Scientist: The target is bacterial peptide deformylase: MSTLPILKWPDPRLAQPCAPVQDPGTLDQLVTDMFETMYAAPGRGLAAPQVGVMTRLFVMDAGWKTGEMTPLVCINPAIRSASEDLATGEEGCLSVPGVTAQVARARQITLGFTDLSGQPQELALSGAAAIIAQHELDHLDGVMHFDRLEEAARAALLAEYDRARGA

The starting nanobody, numbered sequentially along its chain, is: QVQLVESGGGLVQAGGSLRLSCAASGFSSRGLFMGWYRQAPGKQRELVAAIILDNNPFYADFVKGRFTISRGNAKNTVYLQMNSLSVEDTAVYYCATVSQGVLDSSISRYWGQGTQVTVSS

A model of the two together, with the target as the first chain:
């Protein structure tokens, strides 16, 4: 197993929608490498396009930093329902290091997906897990966290990011 | 229902070794995660080691290469080989897993009853 290079904005693959997975049985090595990459970064979520693989797959572990590891593998995910109640919170992104955004997300979602065994699953998520899953699902559609901001806030964040990386 | 049964704990001299095992049952789908936590008296429960999928181990920093986690052939069993034990390793050791089964409405963590490891100086 090995860590994978994490793509950084403005890599164009981060803005591209991903293709569905047709055979989950081929993903074991990629999932293993994505978890190692996520934990080493460190992060609580990682989407396949962030490591240059343009398929509808993400991994997450909302609780690992506090010692309550809850790893999750989501293949071909979709939100089945989302609460009208929103929470605004700080989000970082491994592909946009050094800056954070105040992003509004649904407080609760029902997430549908296929697991590594190829079986359909549905999970009700709340709190950090709901926020992370929405963030990672956006990556599969080519949507970055700053794309959820109003125009002025988006521009300010990208300017801050450009200064932080010396662009 | 998910059930976890630990075994292999006991009393051991400092510098010695123990092998813990955990057998899991009641899974509706392939278990993604199995891990070991420990709790010493008066301290919070802390992660020791975990294995994700068949062969992706994760270790707490204090392990320092002394412990090895592995899965058994049936993938329902996880082992913790503990070498070079010291008094600071004295704790109740718990096996844990996370459900990702069909119709599970939330992420659920399951714990075993624990097995005592006591390291004498």
């Amino acid at each position: 197993m090995s860590t994978l290079p994490i793509l950084k904005w403005p890599d164009p693959r981060l803005a591209q929608p991903c293709a569905p997975v047709q055979d989950p049985g081929t993903l074991d090595q990629l999932v293993t490498d994505m978890f190692e990459t996520m934990y080493a970064a460190p992060g609580r979520g990682l989407a396949a396009p962030q490591v240059g693989v343009m398929t509808r797959l993400f991994v997450m572990d909302a609780g690992w930093k506090t010692g309550e590891m809850t790893p999750l593998v989501c293949i071909n995910p979709a939100i089945r329902s989302a609460s009208e109640d929103l929470a605004t919170g700080e989000e970082g992104c491994l592909s946009v290091p050094g800056v954070t955004a105040q992003v509004a997300r649904a407080r609760q979602i029902t997430l549908g997906f296929t697991d590594l065994s190829g079986q359909p699953q549905e999970l009700a998520l709340s709190g950090a897990a709901a926020i992370i899953a929405q963030h990672e699902l956006d990556h599969l559609d080519g949507v970055m966290h700053f794309d959820r901001l109003e125009e002025a806030a988006r521009a300010a964040l990208l300017a801050e990011y450009d200064r932080a990386r010396g662009a | 229902q998910v059930q976890l049964v630990e075994s292999g704990g006991g009393l051991v001299q400092a510098g010695g070794s123990l092998r813990l095992s955990c057998a899991a049952s009641g899974f509706s789908s392939r278990g993604l995660f199995m891990g070991w936590y420990r709790q010493a008296p008066g301290k919070q429960r802390e992660l020791v080691a975990a294995i994700i999928l068949d062969n992706n181990p994760f270790y707490a920093d204090f392990v320092k290469g002394r412990f090895t986690i592995s899965r058994g052939n049936a993938k329902n069993t996880v082992y913790l080989q503990m070498n070079s034990l010291s008094v600071e390793d004295t704790a109740v050791y718990y096996c844990a897993t996370v459900s990702q089964g069909v119709l599970d409405s939330s992420i659920s963590r399951y714990w075993g009853q624990g097995t005592q490891v006591t390291v004498s100086s």

Colleague: All structures here are predicted, and every binding outcome is inferred from them rather than measured.

Scientist: The first round is R30→K + R109→L. Binder R30, in CDR1, forms a salt bridge with target D28. R109, in CDR3, rests against target E68 and hydrogen-bonds to the E68 and M69 backbones. How is affinity affected?

Colleague: There is no discernible predicted effect, so the start remains the working design. K30 keeps the salt bridge and adds a backbone hydrogen bond to target S117. L109 lies against target E68 and T70, while binder Y37 loses its bond to target G67. The new contacts may offset the lost hydrogen bonds.

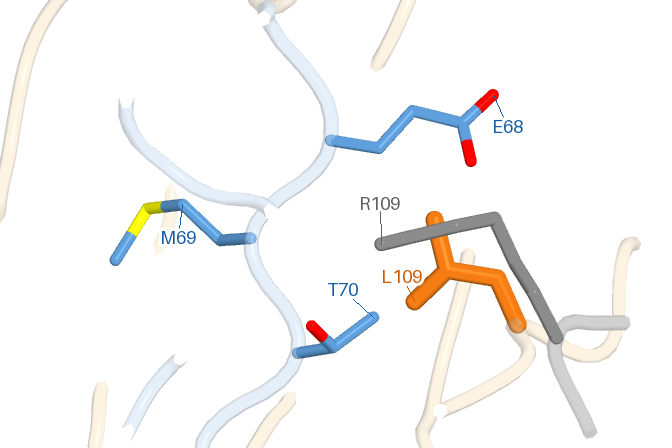
R109→L beside target E68, M69 and T70, with the old side chain gray, the new one orange and target residues blue. Dashes in these pictures mark polar contacts in a single prediction; some don't hold up in repeat predictions, and the text doesn't count them.

Scientist: Binder S106, in CDR3, only grazes target L123. Would S106→G mature affinity?

Colleague: No, predicted affinity stays flat, and serine stays. Glycine brushes target L123 and A124, and binder S105 loses its backbone hydrogen bond with A124. The side chain at 106 seems to contribute little.

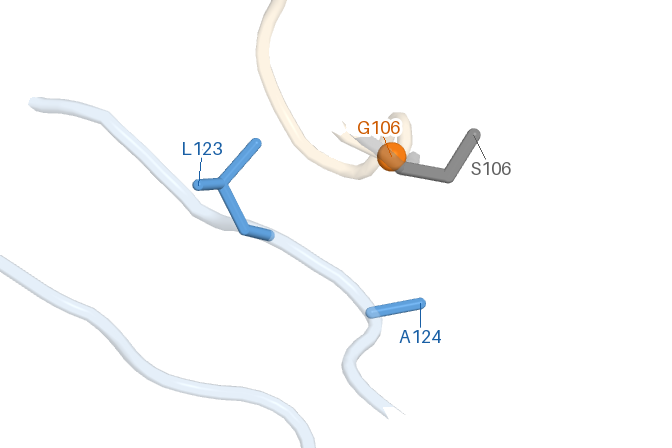
S106→G near target L123 and A124.

Scientist: Also in CDR3, Q100 contacts target L72 and F113, and S105 pairs backbone to backbone with target A124. Does Q100→L + S105→N make a weaker binder?

Colleague: No, a stronger one is predicted, and it becomes the working design. L100 settles against target Q121 and L123, while N105 keeps the backbone bond and adds contact with target E122. Elsewhere, binder R30 loses its salt bridge. Leucine plausibly suits the nonpolar side chain of L123, but the two substitutions arrive together, so neither gets sole credit.

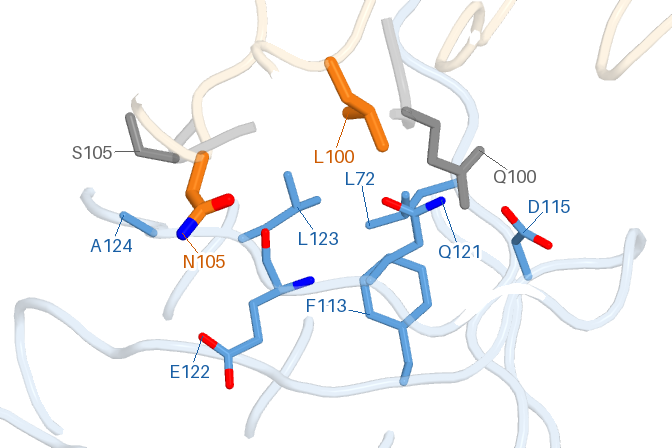
Q100→L + S105→N with target L72, F113 and Q121 through A124.

Scientist: Binder L53, in CDR2, now touches target V73, and L100 has those Q121 and L123 contacts. What's the likely effect of L53→D + L100→Y?

Colleague: Likely a large loss in predicted binding, so both leucines stay. D53 hydrogen-bonds to target T32, and Y100 bonds to the target's P71 backbone while touching L72 and L123. Stripping water from an aspartate near nonpolar residues, or fitting in a bulkier ring, may cost more than those bonds return.

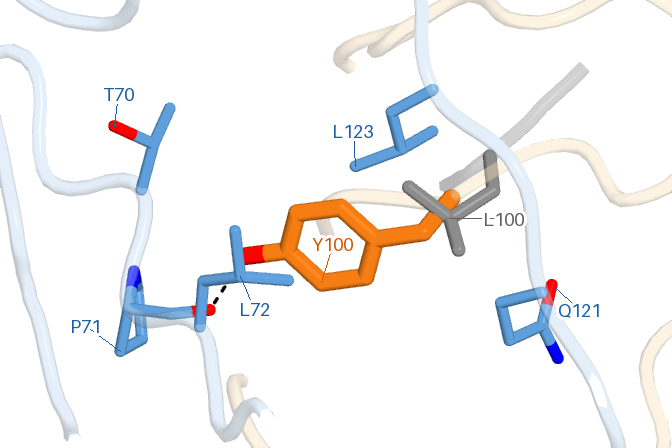
L100→Y among target T70, P71, L72, Q121 and L123.

Scientist: Binder N105 contacts target E122 and A124. R109 now has a salt bridge to target E68 and hydrogen bonds to T70 and the E68 and M69 backbones. What does N105→S + R109→V do to the bound state?

Colleague: The modelled bound state is strongly destabilised, and the pair is dropped. No reliable pose emerges, so there are no new contacts to read. Serine at 105 and leucine at 109 are each tolerated in earlier designs, which suggests trouble with valine's short, branched shape or with this particular combination.

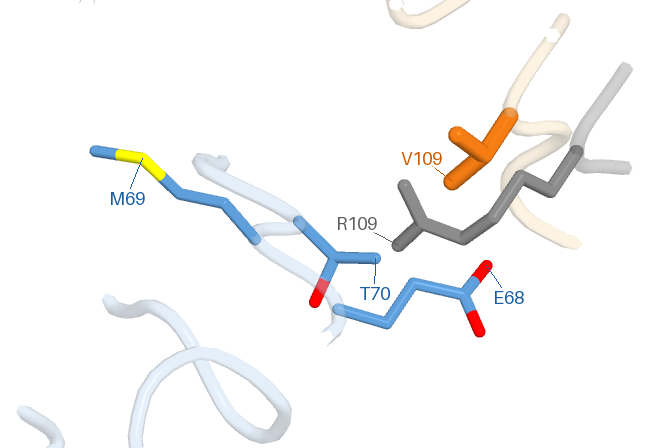
R109→V with target E68, M69 and T70.

Scientist: Binder R30 now lies against target Q121 and hydrogen-bonds to it. Is R30→T harmful or helpful?

Colleague: Helpful, according to the prediction, and T30 joins the working design. Threonine makes no lasting target contact, so its own contacts don't explain the gain. Binder L53 does pick up target V31 and T32, and removing the long arginine may let CDR2 sit better against that helix.

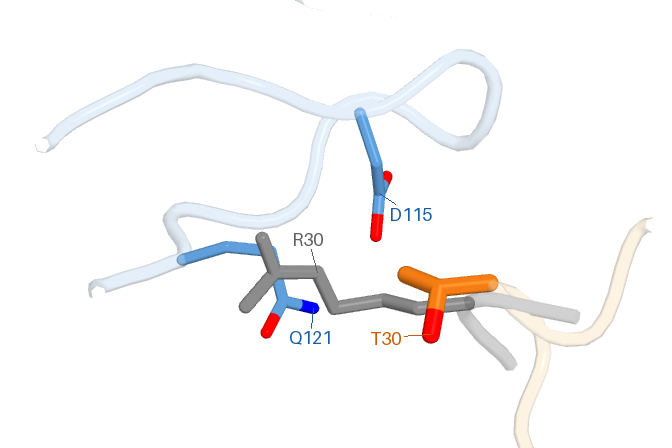
R30→T near target D115 and Q121, with the old binder laid onto the new pose.

Scientist: Its CDR1 neighbour S29 has no persistent contact with the target. How would you evaluate S29→L?

Colleague: Predicted affinity decreases sharply, so S29 stays. The variant cannot be placed on the target with confidence. A larger, nonpolar side chain might crowd the edge of the interface or reshape CDR1, but no contacts establish the cause.

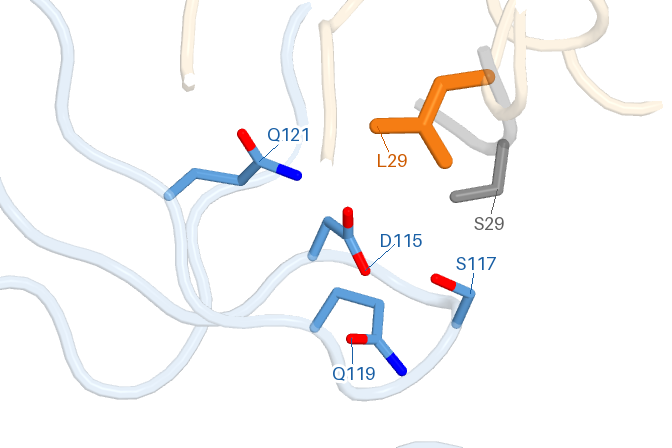
S29→L laid onto the earlier design's pose, near target D115, S117, Q119 and Q121.

Scientist: Binder F33, in CDR1, sits against target M69 and P71. Would F33→E count as affinity-maturing?

Colleague: No, it severely erodes predicted affinity, and F33 is kept. Again there is no dependable pose. Methionine and proline offer a nonpolar surface that suits a phenyl ring, and glutamate would probably lose that packing while burying an unpaired charge.

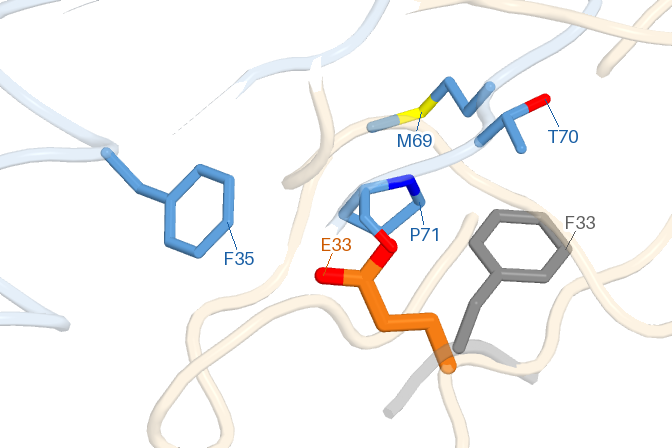
F33→E laid onto the earlier design's pose, with target F35, M69, T70 and P71.

Scientist: In CDR2, N56 currently touches only target M1. Does N56→L weaken binding?

Colleague: No, it strengthens predicted binding, and L56 enters the working design. Leucine keeps M1 and reaches F35, E36 and Y39 on the target helix. Binder I52 also regains target M69, although I107 and R109 lose their contacts with target T70. The likely benefit is that leucine covers the helix's aromatic side chains better than a polar amide can.

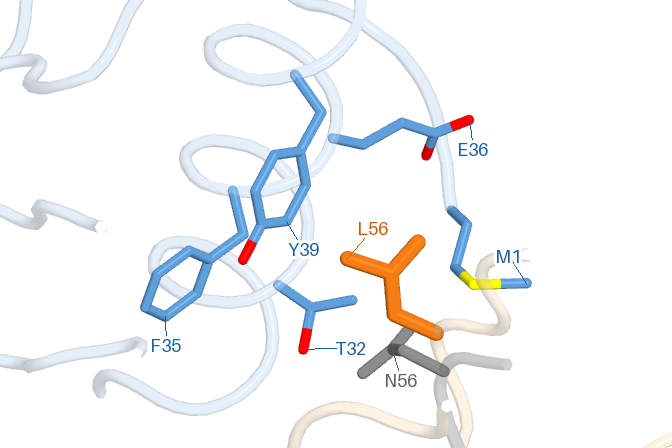
N56→L with target M1, T32, F35, E36 and Y39.

Scientist: Back in CDR3, N105 leans on target E122 and shares a backbone bond with A124. What would you expect from N105→Y?

Colleague: Likely no real change in computed binding, so N105 remains. Tyrosine keeps both interactions and adds target L123, and binder I107 and R109 recover target T70. The bond to this target strand uses only backbone atoms, which may be why a much larger side chain makes so little difference.

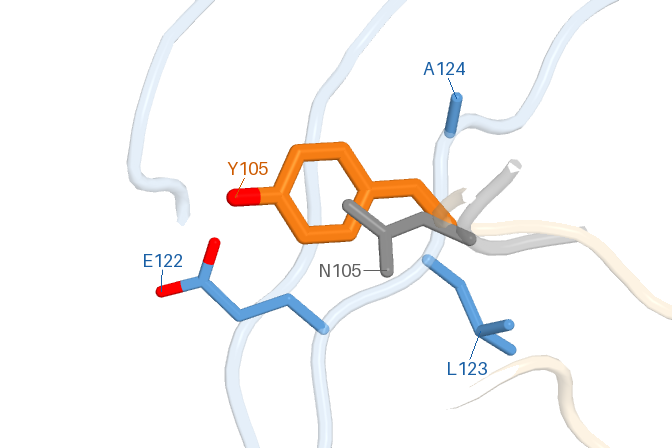
N105→Y along target E122, L123 and A124.

Scientist: Binder A50, in CDR2, hardly reaches target M69, while R109 holds its E68 salt bridge and its bonds to the target's E68 and M69 backbones. How would you characterise the bound state after A50→Y + R109→H?

Colleague: It is essentially unaltered in the prediction, and neither substitution is kept. Y50 covers target M69 and P71, while H109 retains only the M69 backbone bond. Binder F33 loses M69 and binder L32 loses P71 and V73, so the tyrosine may mostly take over surface that was already covered.

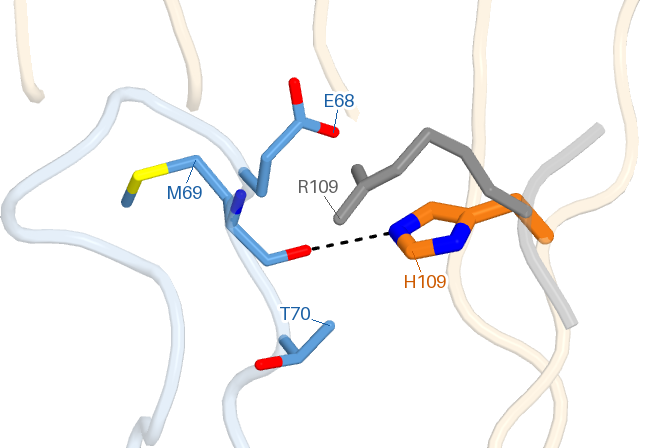
R109→H beside target E68, M69 and T70.

Scientist: F58, in the binder's CDR2, rests on target W64 and M69. Does F58→I help or harm?

Colleague: Neither, going by the prediction, so F58 stays. Isoleucine keeps M69 and trades W64 for target Y39. A nonpolar side chain seems sufficient here, with or without a ring.

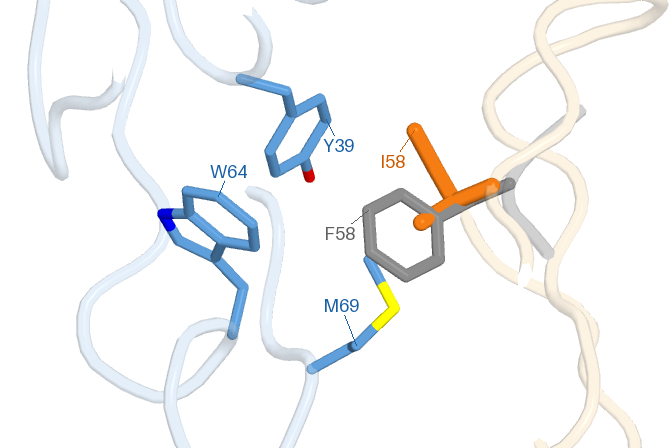
F58→I among target Y39, W64 and M69.

Scientist: Binder L32, in CDR1, contacts target P71, L72 and V73. What is the effect of L32→W on affinity?

Colleague: No discernible effect is predicted, and L32 is retained. Tryptophan makes no consistent target contact, while binder L53 gains target F35 and L56 loses target Y39. The contacts don't readily explain why giving up the leucine's packing costs so little.

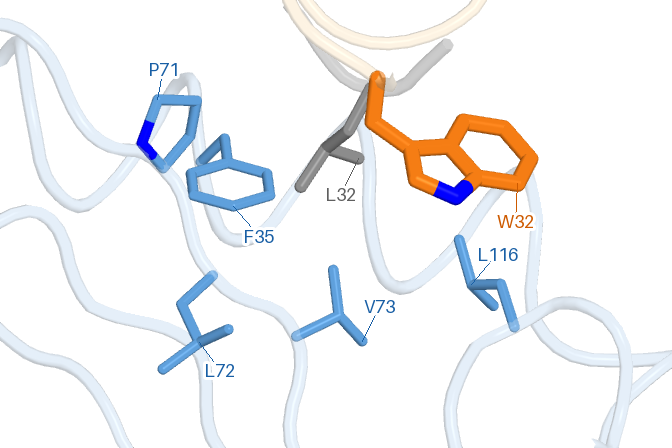
L32→W with target F35, P71, L72, V73 and L116.

Scientist: Binder N55, in CDR2, touches target M1. Is N55→Q an affinity-maturing substitution?

Colleague: No, computed affinity stays flat, and the working design is unchanged. Glutamine leaves M1 and only skims target Q29 and T32. Exchanging one amide for another probably matters little at the rim of the interface.

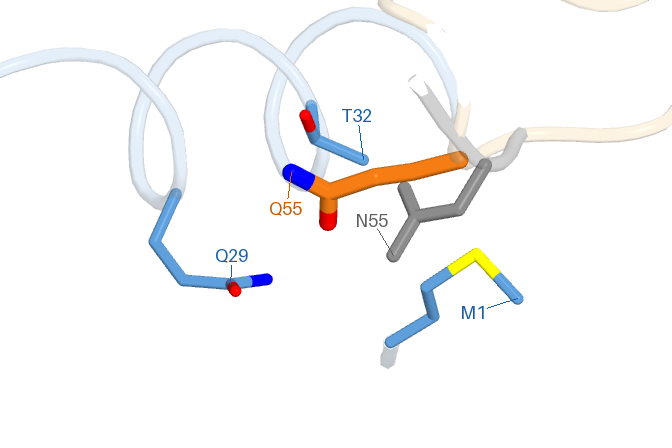
N55→Q near target M1, Q29 and T32.

Scientist: I52, in the same binder loop, sits among target F35, Y39, M69 and P71. Does I52→V make the binder weaker?

Colleague: No, predicted binding is about the same, and I52 stays. Valine loses M69 but keeps the other three, and binder L53 gains target F35. Being branched and nonpolar like isoleucine, valine presumably fills enough of the same space.

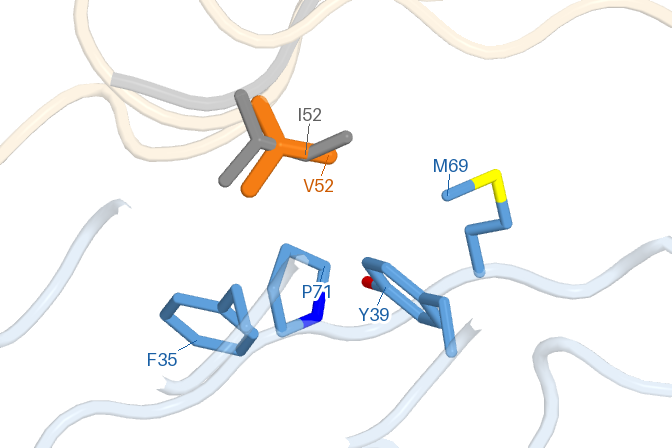
I52→V among target F35, Y39, M69 and P71.

Scientist: Binder P57, also in CDR2, lies against target M1. What's the likely result of P57→F?

Colleague: Likely a loss in modelled binding, so proline stays. Phenylalanine scarcely reaches M1, binder I52 loses target M69, and binder L53 loses target V31. Proline restricts the backbone and may hold CDR2 in a shape that lets its neighbours pack.

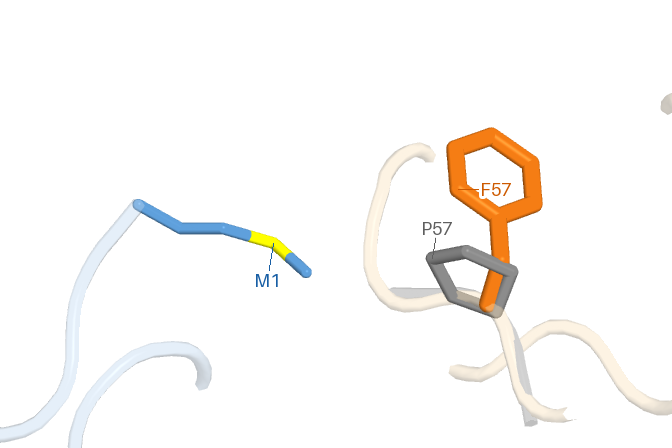
P57→F beside target M1.

Scientist: Binder N105 still has its contact with target E122 and its backbone bond with A124. How does N105→L affect the bound state?

Colleague: Its predicted stability is about the same, and N105 is kept. Like tyrosine, leucine preserves both interactions and adds target L123. That again suggests extra nonpolar contact from this position brings little.

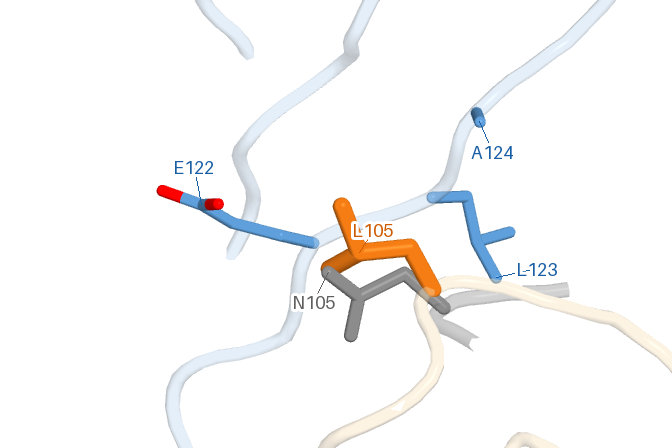
N105→L along target E122, L123 and A124.

Scientist: Binder F33 covers target M69 and P71, and L100 meets target Q121 and L123. Is F33→Y + L100→P harmful or helpful?

Colleague: Harmful, the prediction suggests, and neither is carried forward. Y33 keeps both contacts, but P100 holds only L123, and binder N105 loses target E122. Proline may distort CDR3, though a cost from the tyrosine hydroxyl can't be excluded.

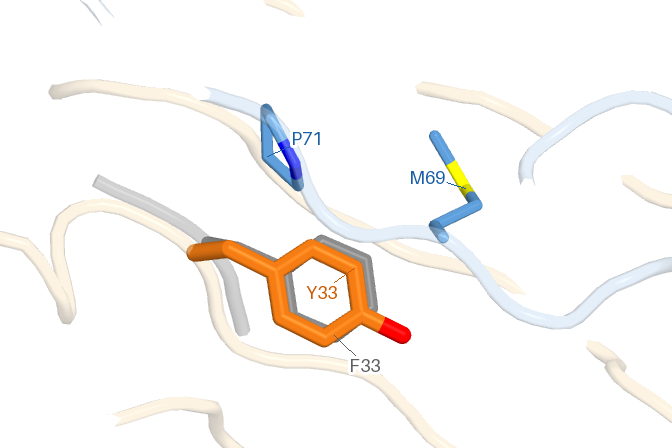
F33→Y against target M69 and P71.

Scientist: Which design comes out best overall?

Colleague: The one carrying R30→T + N56→L + Q100→L + S105→N. It is predicted to bind far better than the start, with a confidently modelled interface.

Its sequence is: QVQLVESGGGLVQAGGSLRLSCAASGFSSTGLFMGWYRQAPGKQRELVAAIILDNLPFYADFVKGRFTISRGNAKNTVYLQMNSLSVEDTAVYYCATVSLGVLDNSISRYWGQGTQVTVSS

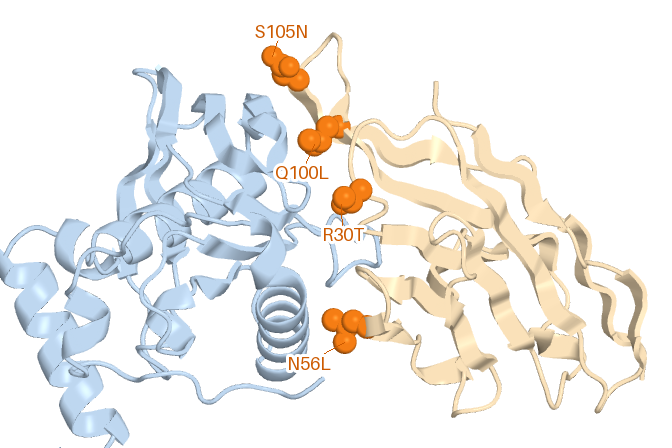
The final complex, with the target pale blue, the binder pale orange and side chains that differ from the start as orange spheres.

Scientist: So what does this target want from a binder?

Colleague: The predictions favor nonpolar cover over target F35 and Y39 in the helix and M69 and P71 in the nearby loop. On the binder, that means phenylalanine at 33, isoleucine or valine at 52, leucine at 56, and phenylalanine or isoleucine at 58, with L53 against target V31 and T32.

Along the target strand from Q121 to A124, they favor binder L100 together with asparagine, tyrosine or leucine at 105, each pairing with the A124 backbone. Binder Y37 and R109 supply hydrogen bonds to the target loop from G67 to M69, although variants with leucine or histidine at 109 hold level.

They also favor threonine over arginine at binder position 30, a small serine at 29 and proline at 57, even though these touch the target little or not at all. They argue against leucine at 29, glutamate at 33 and phenylalanine at 57. The pairs L53→D + L100→Y, N105→S + R109→V and F33→Y + L100→P are also best avoided, with the blame within each pair unresolved.